Antibody variants against a cyanobacterial PRC-barrel protein

The starting design was an antibody Fv with its heavy chain (HC) and light chain (LC) loops resting on the strands and loops of a PRC-barrel domain-containing protein from Cyanophyceae. All structures and binding effects described here came from computational prediction, not laboratory measurement.

Target: MFNIGDYVLNQQNGYLGKVIGYGHQLIDNVYTTTLQVLVAENENSQKRELVIEDIISAWTLNVAN

Starting design: VH: QVQLVQSGAEVKKPGSSVKVSCKASGGSSNNYVDSWVRQAPGQGLEYLGWIVAVADTAKYNEKFKGRVTITADKSTSTAYMELSSLRSEDTAVYYCARRWAQPTPDNDGIKYWGQGTMVTVSS VL: DVVMTQSPLSLPVTLGQPASISCRSSQSLLLSYDITYLYWFQQRPGQSPRRLIYKASNLDSGVPDRFSGSGSGTDFTLKISRVEAEDVGVYYCMQNRKFPHTFGQGTKLEIK

Numbering runs sequentially along each chain, and residues without an HC or LC prefix belong to the target. HC W50 lay against Q11, N13 and G14, HC A101 paired backbones with L16, and both chains surrounded Y15. The light chain also held Q12 and reached the strand from I52 to D54. This was the first working design.

With HC R99L + HC A101H + LC K98H, the complex was predicted to form about as readily as before. In CDR-H3, leucine still touched Y15 but lacked arginine's hydrogen bonds to the N13 and G14 backbones, and HC H101 lost the pairing with L16. LC position 98 remained peripheral. A new hydrogen bond from HC W50 to the Q12 backbone may have helped compensate.

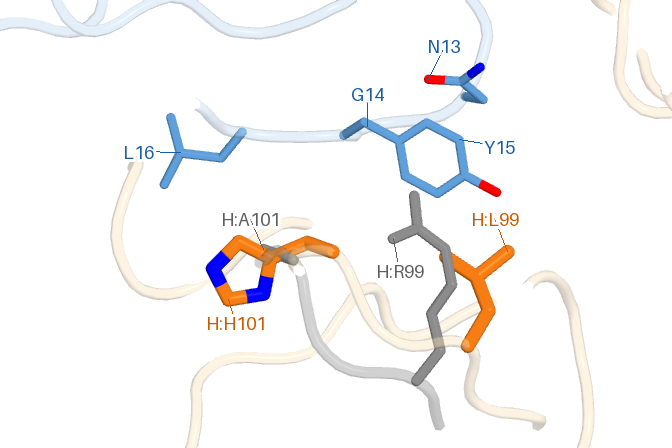
HC R99L + HC A101H near N13, G14, Y15 and L16, with old side chains gray, new ones orange and target residues blue. Here and below, any dashes link polar atoms that lie close in one sampled model; the description keeps to bonds found in a majority of the models.

Introducing HC G109I + LC Y33Q lowered the predicted affinity. The glycine had grazed Y15, and the tyrosine had rested on R48. Isoleucine may have crowded CDR-H3, but the variant could not be placed reliably, and neither mutation was tried alone.

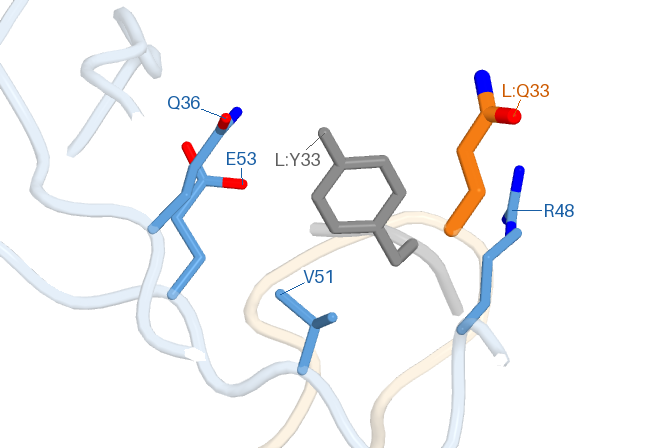
LC Y33Q laid onto the earlier pose, near Q36, R48, V51 and E53.

Adding HC P103Y + LC R97Y was expected to weaken binding. It removed a rigid proline lying against Y15 and V39, along with arginine's salt bridge to D54. Where the tyrosines would sit remained uncertain.

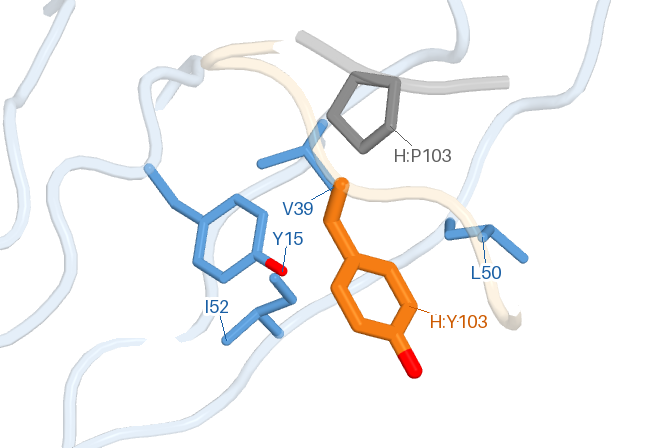
HC P103Y near Y15, V39, L50 and I52.

After HC G109E + LC S32N, the modelled complex formed about as readily. Glutamate only brushed N13, while asparagine loosened serine's contact with E53. Glycine was evidently not indispensable at HC position 109.

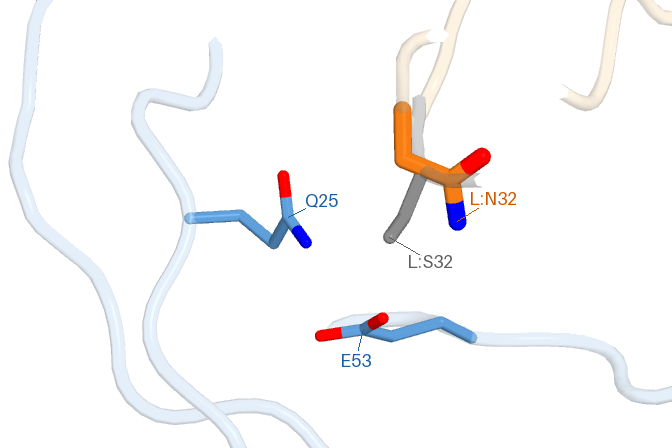
LC S32N beside Q25 and E53.

Introducing LC L31I left predicted affinity about level. This CDR-L1 side chain stayed on D54 and traded E53 for I27, suggesting that either hydrophobic shape fitted.

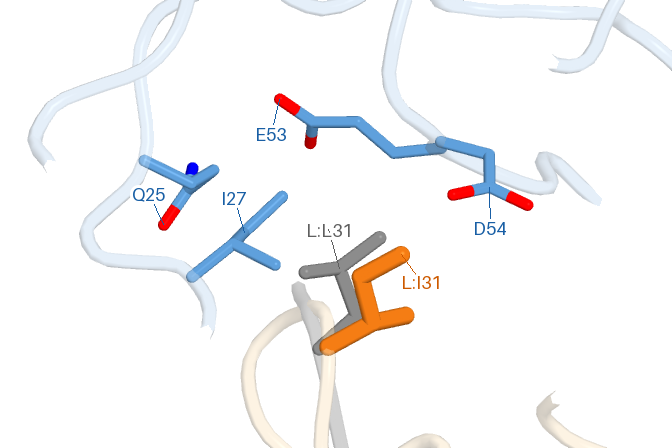
LC L31I among Q25, I27, E53 and D54.

Adding HC V52I made little difference to computed binding. Valine in CDR-H2 had touched both L9 and G14, whereas the larger isoleucine kept only G14.

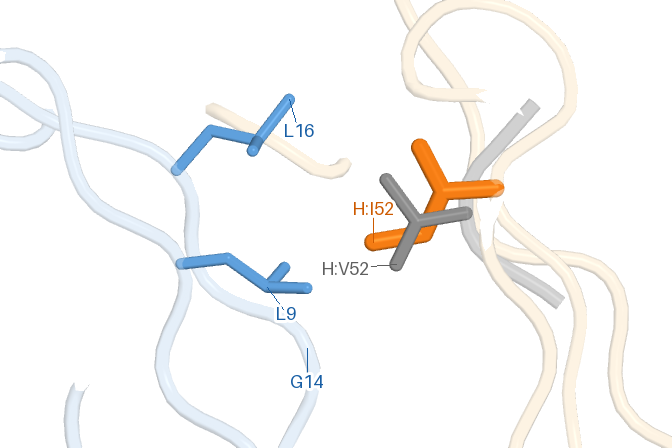
HC V52I near L9, G14 and L16.

With LC R97L, the complex was predicted to form about as readily. The CDR-L3 salt bridge to D54 disappeared, as did the hydrogen bond from HC K59 to Q11, while HC W50 gained one to Q12. Losing that salt bridge was therefore unlikely to explain the double-tyrosine trial by itself.

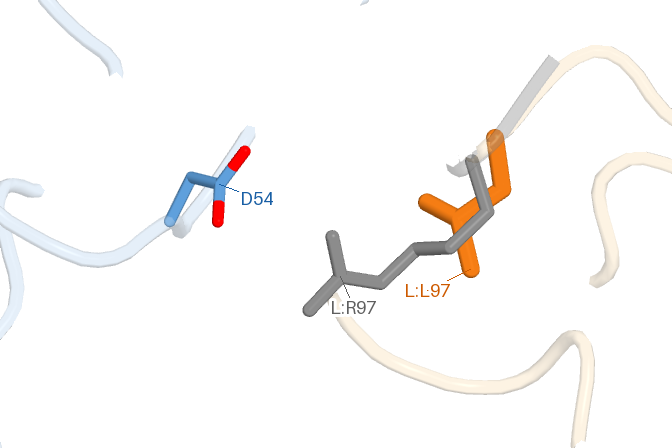
LC R97L near D54.

Introducing HC P105N roughly preserved modelled affinity. Proline had rested on L50 and asparagine found no lasting partner, so this CDR-H3 contact appeared dispensable.

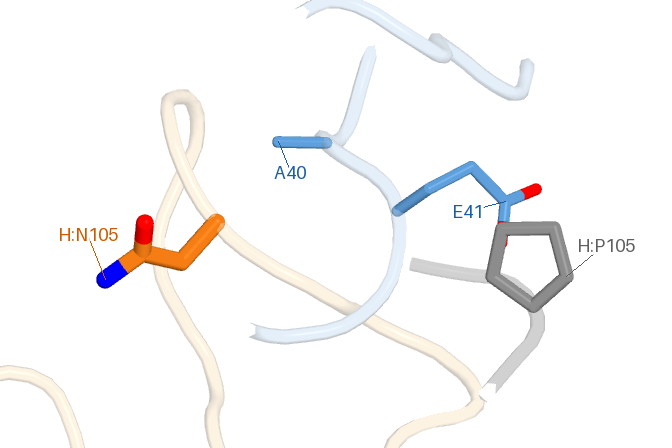
HC P105N near A40 and E41, with the old binder laid onto the new pose.

Adding HC P105A + LC K98Q was expected to leave binding much the same. Alanine also gave up L50, and glutamine merely skimmed Q12, as lysine had.

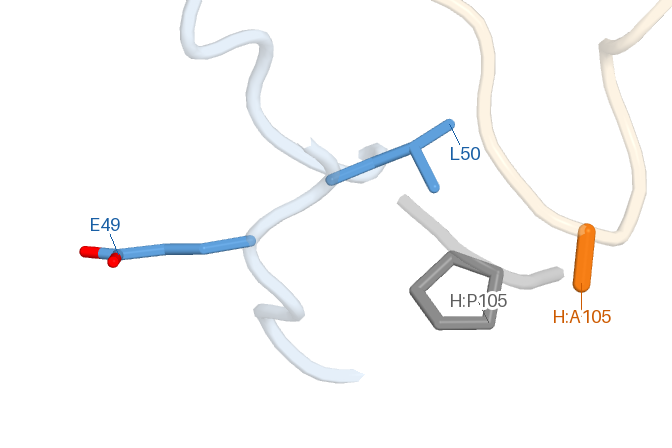
HC P105A near E49 and L50.

After HC W50S, the complex was predicted to form far less readily. Tryptophan's broad ring in CDR-H2 had covered Q11, N13 and G14, and with serine no dependable binding arrangement emerged. Such a small side chain probably could not replace a central packing surface.

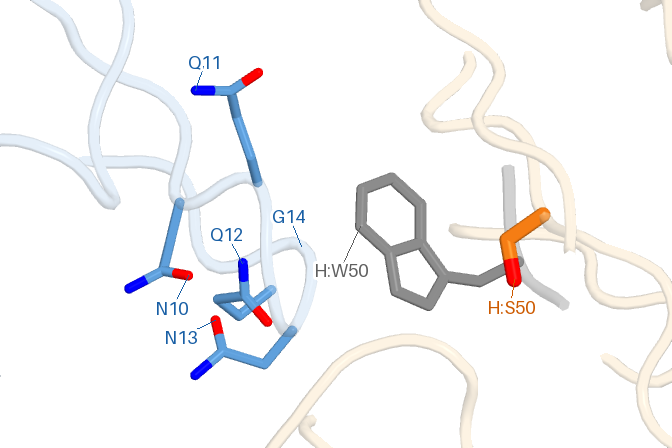
HC W50S beside the target stretch from N10 to G14.

Introducing HC D108Y kept computed affinity about the same. Aspartate's hydrogen bond to Y15 gave way to one involving backbone, and the new ring met L50, while HC Q102 left L16. These changes may have balanced out.

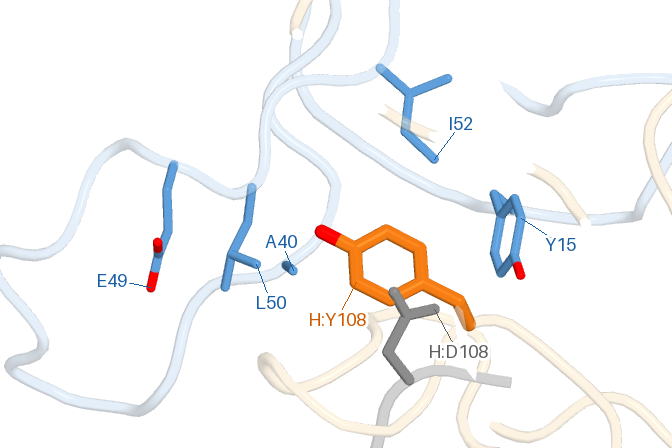
HC D108Y near Y15, L50 and I52.

Adding LC Y33R had little effect on predicted binding. Tyrosine had leaned on R48, whereas arginine lay against V51 and HC P105 took up R48. An aromatic ring seemed unnecessary here. No mutation had been carried forward to this point.

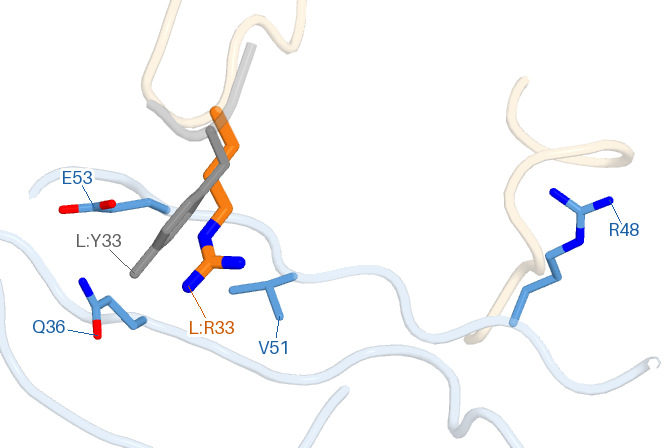
LC Y33R near Q36, R48, V51 and E53.

With HC R99T + LC S32L, the modelled complex formed more readily, and this became the working design. Threonine surrendered arginine's hydrogen bonds and only grazed Y15, while leucine kept serine's contact with E53. Elsewhere, HC V33 met G14, HC V52 reached L16, and HC W50 bonded to the Q12 backbone. Removing the long arginine may have let these neighbors settle, but the trial containing HC R99L showed some of the same gains without improvement, so neither mutation could take sole credit.

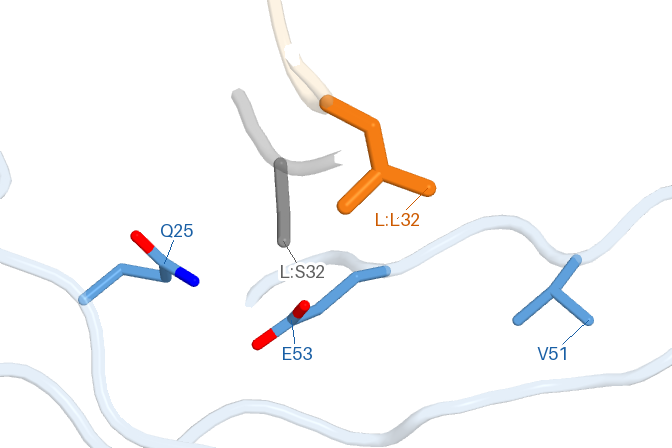
LC S32L near Q25, V51 and E53.

Introducing LC L32T raised predicted affinity further, and it was carried forward. Threonine stayed against E53, added Q25 and hydrogen-bonded to the E53 backbone. Its compact, hydroxyl-bearing side chain plausibly suited these polar strand residues better than leucine, while offering more packing surface than serine. LC R97 also gained a salt bridge to D28, as HC D106 lost one to R48.

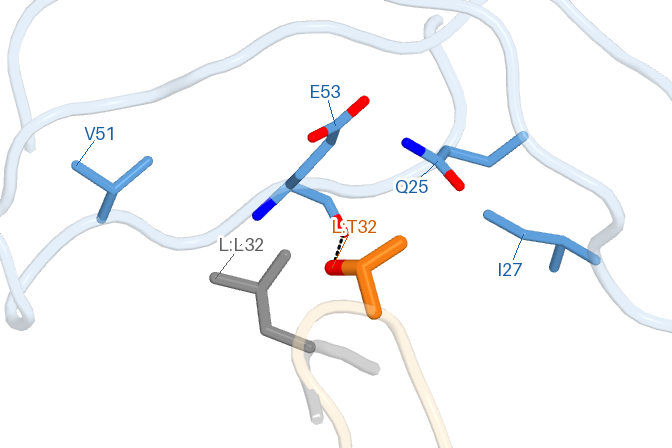
LC L32T among Q25, I27, V51 and E53.

Adding LC T32Q + LC K98Q was expected to weaken binding, so the working design stayed unchanged. LC Q32 touched I52 and E53 but lost Q25 and the backbone hydrogen bond, and its neighbors LC L31 and LC Y33 slipped off I27 and V51. Since LC K98Q had appeared in a neutral trial, threonine's removal was the likelier cause, although lysine's slight contact with D28 also vanished.

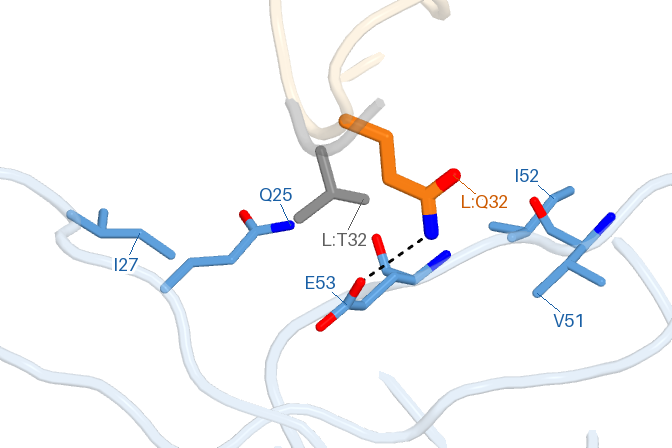
LC T32Q near Q25, I27, V51, I52 and E53.

After HC N31D + HC W100Y + LC Y39G, the complex was predicted to form more readily, and all three joined the working design. In CDR-H1, aspartate reached L16 where asparagine had made no lasting contact. Either aromatic residue at HC position 100 only skimmed Y15, and glycine removed what had become a marginal contact from LC Y39 to Y15. HC D106 regained its salt bridge to R48 and HC D108 settled against Y15. CDR-H3 may have gained room to adjust, but the individual contributions were not separated.

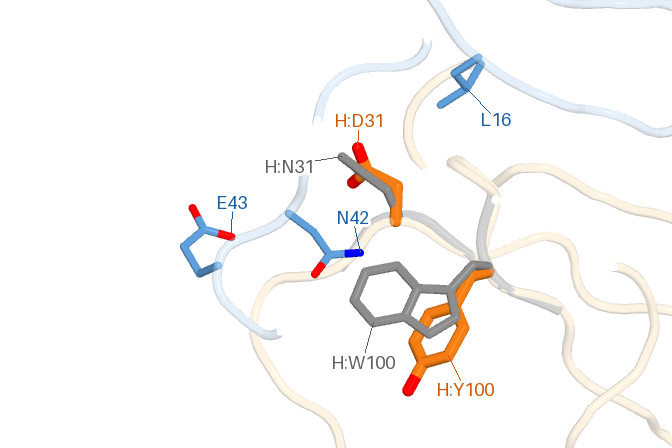
HC N31D + HC W100Y with L16, N42 and E43.

Introducing LC Y37L + LC N96G lowered computed affinity, and the pair was not kept. Tyrosine's light contacts shrank a little with leucine, while glycine erased asparagine's hydrogen bond to Y15. HC T99 and HC D108 also lost their packing on Y15, and HC W50 its bond to Q12. Together the mutations probably loosened the enclosure around Y15.

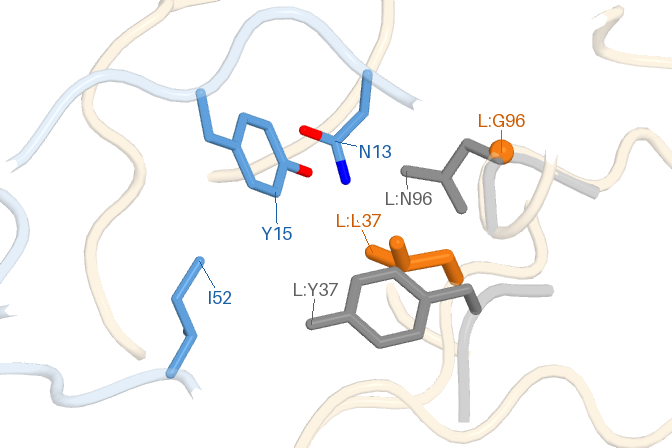
LC Y37L + LC N96G near N13, Y15 and I52.

The best design of the series thus carried HC N31D + HC R99T + HC W100Y + LC S32T + LC Y39G. It was predicted to bind far better than the start, with a confidently modelled interface.

Final design: VH: QVQLVQSGAEVKKPGSSVKVSCKASGGSSNDYVDSWVRQAPGQGLEYLGWIVAVADTAKYNEKFKGRVTITADKSTSTAYMELSSLRSEDTAVYYCARTYAQPTPDNDGIKYWGQGTMVTVSS VL: DVVMTQSPLSLPVTLGQPASISCRSSQSLLLTYDITYLGWFQQRPGQSPRRLIYKASNLDSGVPDRFSGSGSGTDFTLKISRVEAEDVGVYYCMQNRKFPHTFGQGTKLEIK

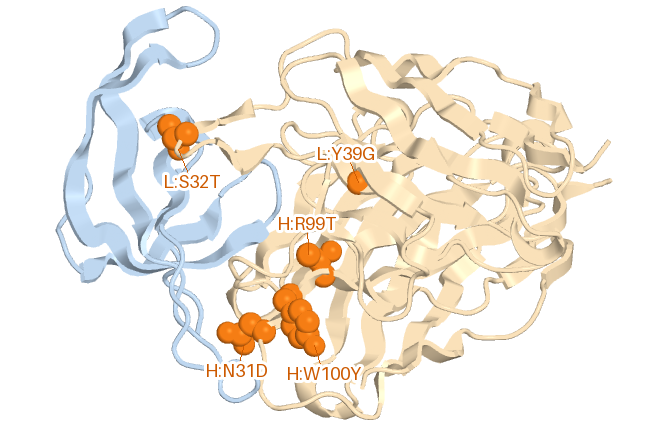
The final complex, with the target pale blue, the binder pale orange and side chains differing from the start as orange spheres.

Overall, the predictions favored a binder that covered the target from Q11 to L16 and hydrogen-bonded to its backbone. The clearest need was a broad aromatic side chain at HC position 50, accompanied by contacts from HC V52, HC A101, LC F99 and LC H101. Around Y15, the favored arrangement combined compact packing from HC T99 and HC P103 with hydrogen bonds from HC D108 and LC N96. Beside E53, a small hydrogen-bonding threonine did best at LC position 32. Complementary charges met R48 and D28, although individual salt bridges came and went without tracking the outcome.

The predictions argued most strongly against shrinking HC W50 to serine. On the less certain evidence of paired mutations, they also disfavored glutamine at LC position 32 or 33, tyrosine at HC position 103, isoleucine at HC position 109, and trimming LC Y37 and LC N96 together.